Tuning a minibinder against an archaeal DUF1854 protein

The target is a DUF1854 domain-containing protein from Thermoprotei.

Target sequence: MRGMHADNILRELKMLDPRHVRVLEARLDEVDVEIEGRVYCGVRPRRPFPYSYPEIVIFYRDEEELGMLRDYRKLDPRSRELLERVLRIIYFMPRVKKILGVRSAKGKYEWRVVTDKGPVTFYTWSRCIRLLRDGRLLIRDADGRVYMVEDPEKLDSKSRLYLSMMM

Starting binder: MKISLLTALYLFAILLGFSPSSSEFEREFPSKEALDRIYGKFKKIMEERRGNLPPEAREIFREVERLYREVRRR

Every structure and outcome here is a computed prediction, not a measurement.

What does T7->W do? The binder's T7, in helix 1, packs against the target's E65 and hydrogen-bonds to it. Result: The substitution is expected to hurt, and the binder no longer settles into a reliable pose. Tryptophan probably fits poorly where a small hydroxyl-bearing residue sat.

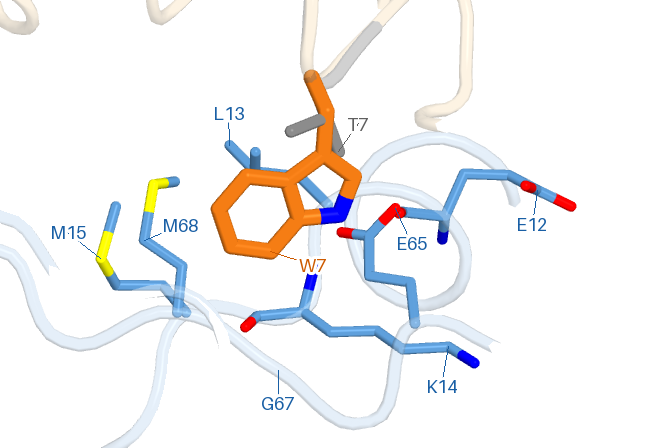
T7->W overlaid on the earlier pose near target L13, E65 and M68, with the old side chain gray, the new one orange and target residues blue. Here and below, any dashes link polar atoms that lie close in one sampled model; a bond that most other predictions lack is treated as absent in the text.

How does S4->R fare? S4, just before helix 1, hydrogen-bonds to target E65 through its backbone. Result: Little change is expected. The backbone bond survives and arginine adds packing on E65, but its positive charge lands near target K14, so the effects may cancel.

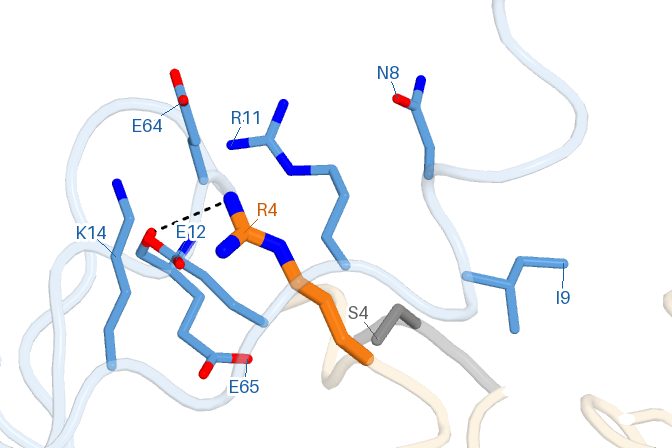
S4->R near target R11, K14 and E65.

What about F29->Q? This binder loop residue has no consistent contact with the target. Result: It is expected to make little difference. Glutamine only grazes target R11, and the starting design remains the current lead.

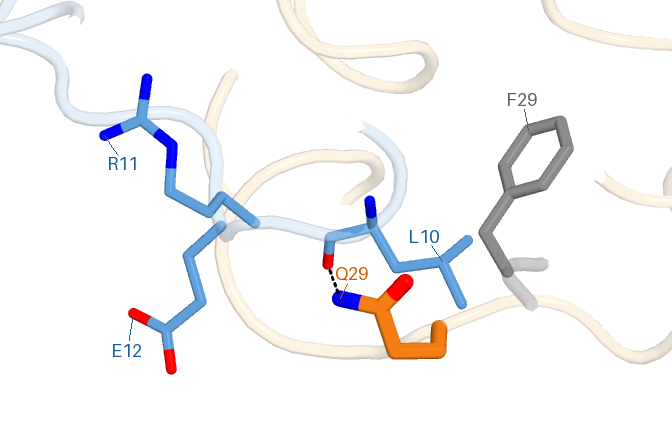
F29->Q near target L10, R11 and E12, with the old binder overlaid on the new pose.

What happens with T7->V + E26->T? T7 bonds to target E65, while E26, in helix 2, rests against target I9. Result: The pair is expected to hurt, leaving no dependable pose. Valine keeps threonine's shape but lacks its hydroxyl, a plausible cause, though the two substitutions cannot be separated here.

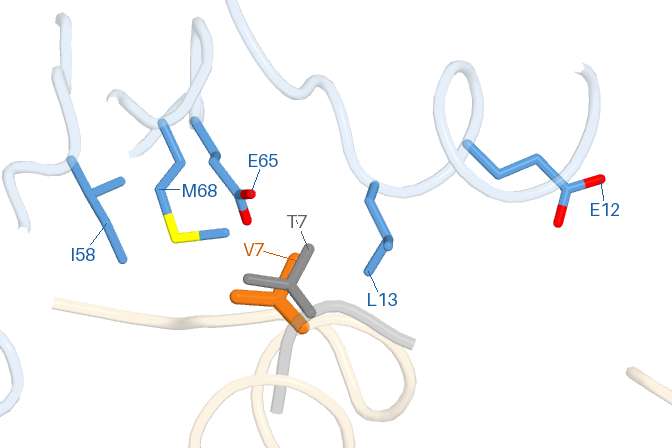
T7->V near target L13, E65 and M68.

How does E56->K turn out? The binder's E56, in helix 4, lies against target F49, P50 and Y51, and hydrogen-bonds to S52 and the backbone of Y51 and S52. Result: This is expected to hurt, and the binder's placement becomes uncertain. The target loop seems to need a hydrogen-bond acceptor, which lysine's side chain cannot supply.

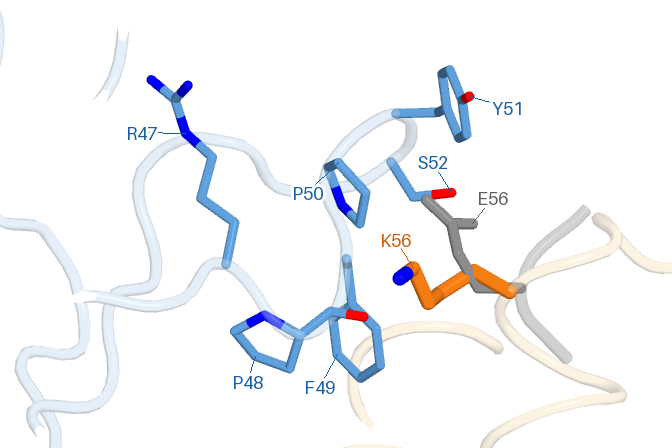
E56->K overlaid on the earlier pose beside target F49, P50, Y51 and S52.

What does E28->R bring? E28 sits in a binder loop without any lasting target contact. Result: The substitution is expected to help, and it joins the current lead. Arginine makes no lasting contact either, although binder L11 now reaches target I56 and binder E56 packs on S52. Any effect appears indirect.

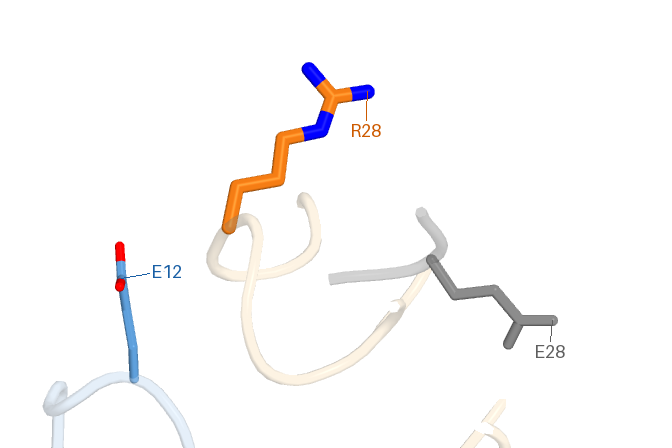
E28->R near target E12, with the old binder overlaid on the new pose.

And T7->N? In the current lead, T7 packs on target L13 and E65 and bonds to the latter. Result: It is expected to hurt badly, with no trustworthy pose. Asparagine can hydrogen-bond, so polarity alone seems insufficient. The site probably needs threonine's compact combination of hydroxyl and methyl.

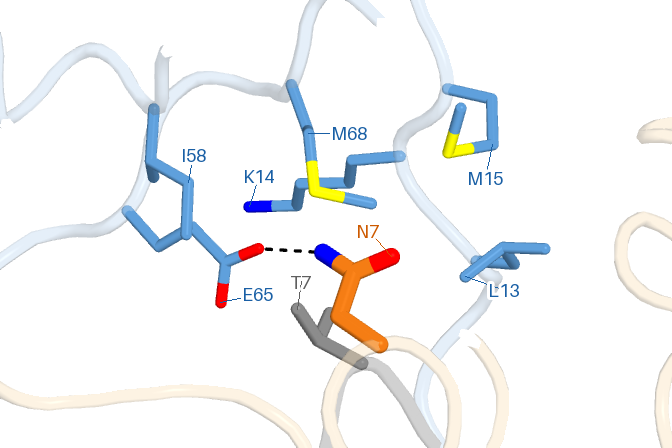
T7->N among target L13, M15, E65 and M68.

What comes of L16->V? L16 belongs to helix 1 but has no regular contact with the target. Result: This step is expected to help, and V16 is carried forward. Valine also stays off the target, and binder T7 and L11 actually lose some packing, so the contacts do not explain the gain.

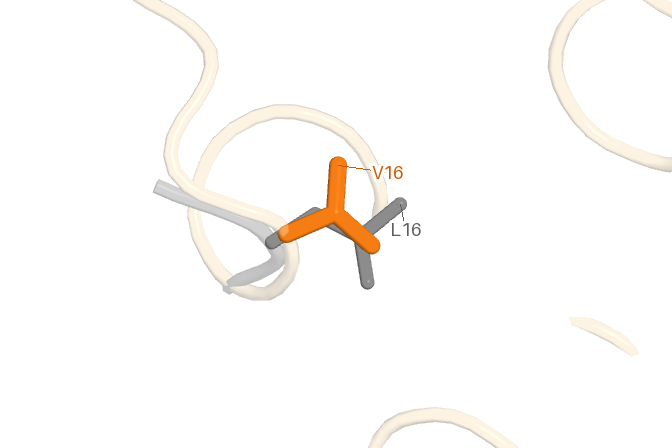
L16->V, with no target residue close enough to draw.

How does R58->K + I60->F do? Both are in helix 4, and neither holds a steady target contact in the current lead, though I60 touched target F49 at the start. Result: The pair is expected to help a great deal, and both enter the current lead. F60 packs on target F49, while K58 stays clear. Binder S4 gains a bond to the target's R11 backbone, and binder T7 and L11 regain target L13 and I56. Aromatic packing is an appealing explanation, but neither substitution is tested alone.

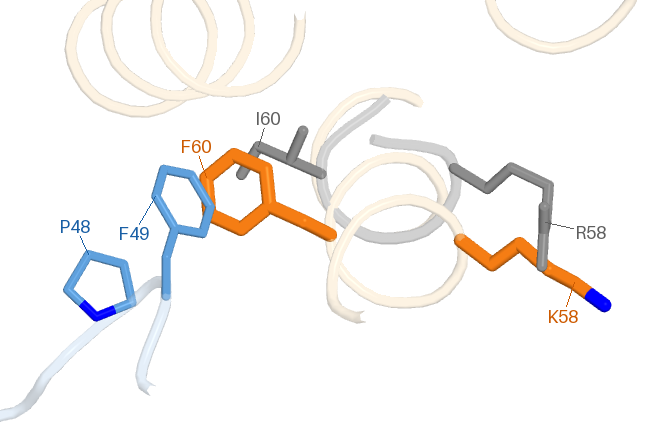
I60->F and R58->K, shown with target P48 and F49.

What follows from L6->R + E56->N? L6, in helix 1, brushes target R11, E12 and L13, while E56 bonds to the target's Y51 and S52. Result: Together they are expected to hurt. R6 forms a salt bridge with target E12, but N56 only skims F49 and S52. The lost hydrogen bonds may outweigh the new ion pair, although this step cannot assign blame.

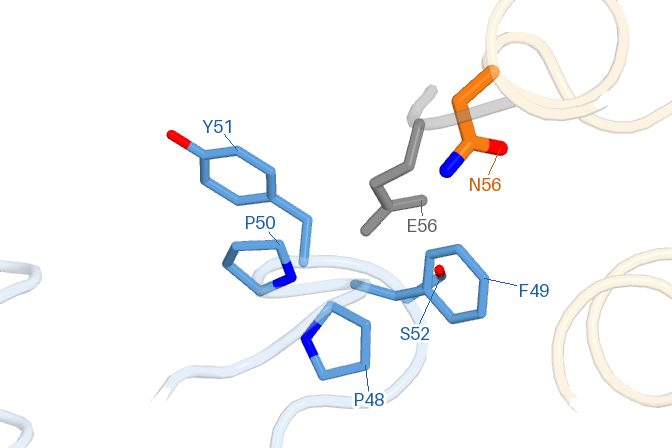
E56->N beside target F49, P50, Y51 and S52.

What is the effect of L11->I? The binder's L11 packs into a hydrophobic patch formed by target P48, F49, I56 and M68. Result: The swap is expected to hurt a lot. Isoleucine keeps the other partners but loses I56, and binder K2 and S4 lose bonds to the target backbone. Branching closer to the main chain may seat the helix differently.

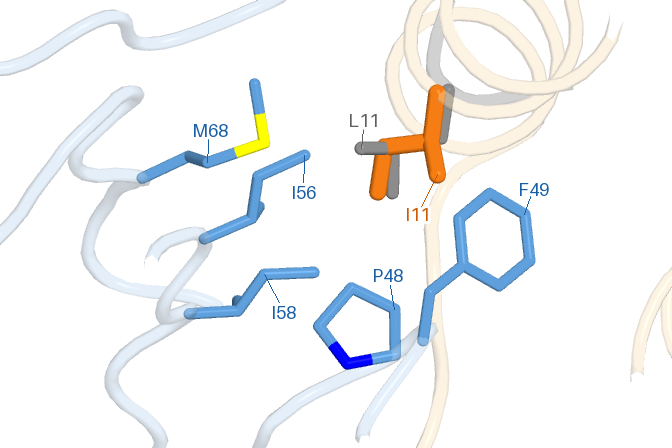
L11->I among target P48, F49, I56 and M68.

How about E56->D? E56 packs along target F49 through S52 and bonds to both the loop's backbone and S52. Result: Despite the unchanged charge, it is expected to hurt severely. Only a hydrogen bond to S52 remains. One methylene shorter, aspartate probably cannot reach the backbone or lie along the loop.

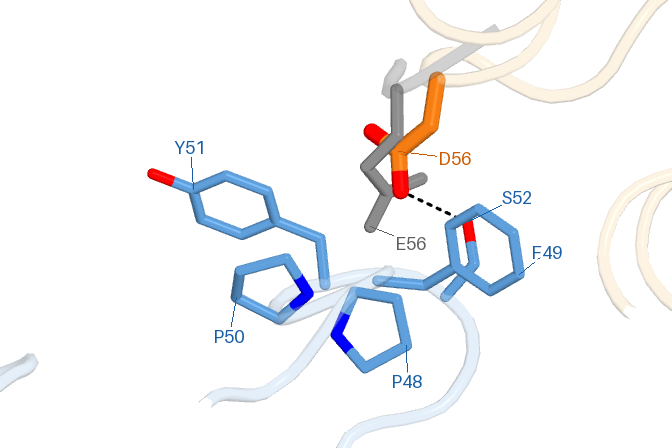
E56->D beside target F49, P50, Y51 and S52.

What does L6->K do? L6 has only glancing contact with target R11, E12 and L13. Result: The expected effect is neutral, and L6 stays. Lysine forms a salt bridge with E12, perhaps too exposed to water to add much. This tolerance of a positive charge points toward E56->N as the likelier problem in the L6->R + E56->N pair.

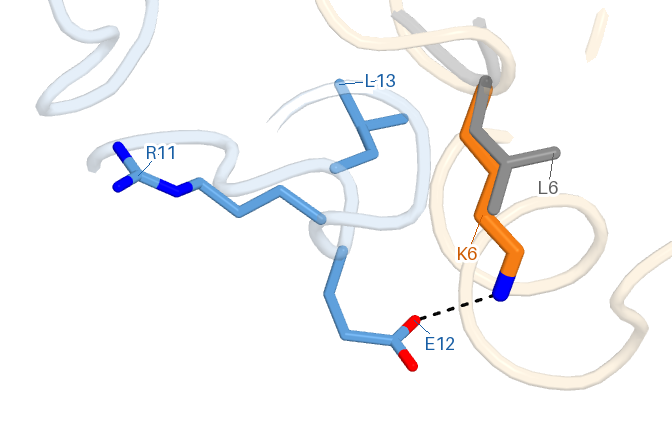
L6->K near target R11, E12 and L13.

Where does Y10->A lead? The binder's Y10, in helix 1, packs against target L13, M15 and M68. Result: This step is expected to hurt considerably. Alanine scarcely reaches L13, and binder F25 and E26 lose that partner too. The ring likely fills space between these hydrophobic side chains and supports the surrounding packing.

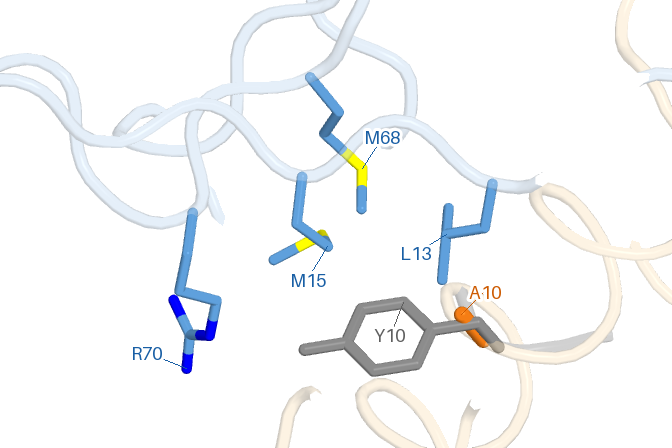
Y10->A near target L13, M15, M68 and R70.

What happens with E56->W? E56 combines packing and hydrogen bonds at the target's F49 to S52 loop. Result: Tryptophan is expected to hurt greatly. It packs on F49 and S52 but makes none of the hydrogen bonds, suggesting that bulk cannot replace a well-placed carboxylate.

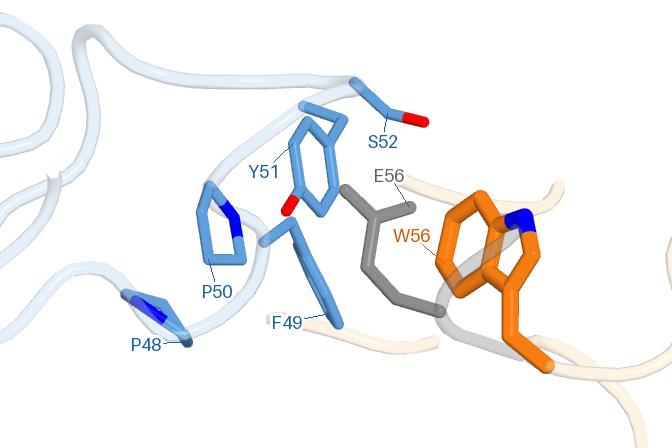
E56->W beside target F49, P50, Y51 and S52.

And P54->K? P54, in the binder loop before helix 4, lightly touches target S52. Result: The change is expected to hurt. Lysine finds no stable contact, and binder E56 loses its bond to the target's Y51 backbone. Proline's rigidity may help hold that glutamate in position.

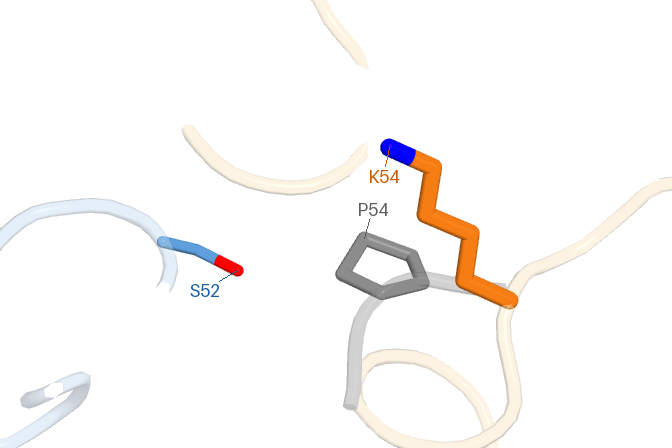
P54->K near target S52.

How does E26->I fare? The binder's E26 now packs on target L13 and hydrogen-bonds to the backbone of M15. Result: No real change is expected, and E26 is kept. Isoleucine loses both contacts and binder F25 slips off L13, so these interactions appear dispensable.

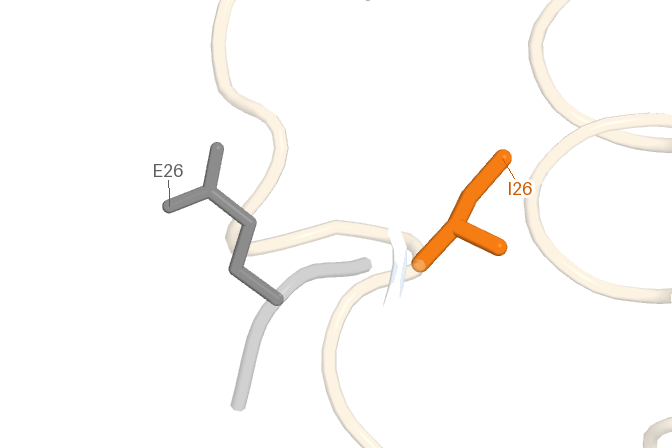
E26->I with the old binder overlaid on the new pose and no target residue close enough to draw.

The best design overall carries L16->V + E28->R + R58->K + I60->F. Its predicted interface is confident and much better than that of the starting binder.

Final binder: MKISLLTALYLFAILVGFSPSSSEFERRFPSKEALDRIYGKFKKIMEERRGNLPPEAKEFFREVERLYREVRRR

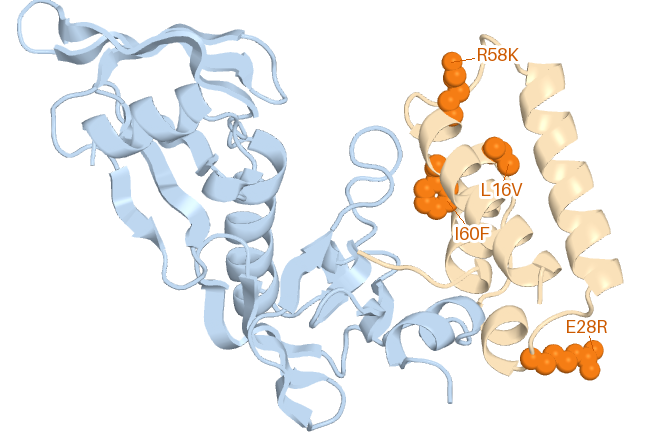
The final complex, with the target pale blue, the binder pale orange and side chains that differ from the start shown as orange spheres.

The predictions favor a binder that meets this target with closely fitted side chains in helix 1. Position 7 needs threonine, hydrogen-bonding to target E65 and packing on L13. Position 10 needs a large side chain such as tyrosine across target L13, M15 and M68, and position 11 prefers leucine against target P48, F49, I56 and M68.

In helix 4, the predictions favor glutamate at 56, long enough to bond to the target's Y51 and S52 backbone, with proline nearby at 54. Phenylalanine at 60 against target F49 is favored in the company of K58. V16 and R28 are also preferred, for reasons the contacts leave unclear, while binder positions 4, 6, 26 and 29 tolerate the single substitutions tried.

Avoid shortening, enlarging or reversing the charge of binder E56, replacing T7, trimming Y10 or moving the branch of L11. Even conservative swaps at 11 and 56 are expected to hurt badly, and a new salt bridge to target E12 brings no predicted gain.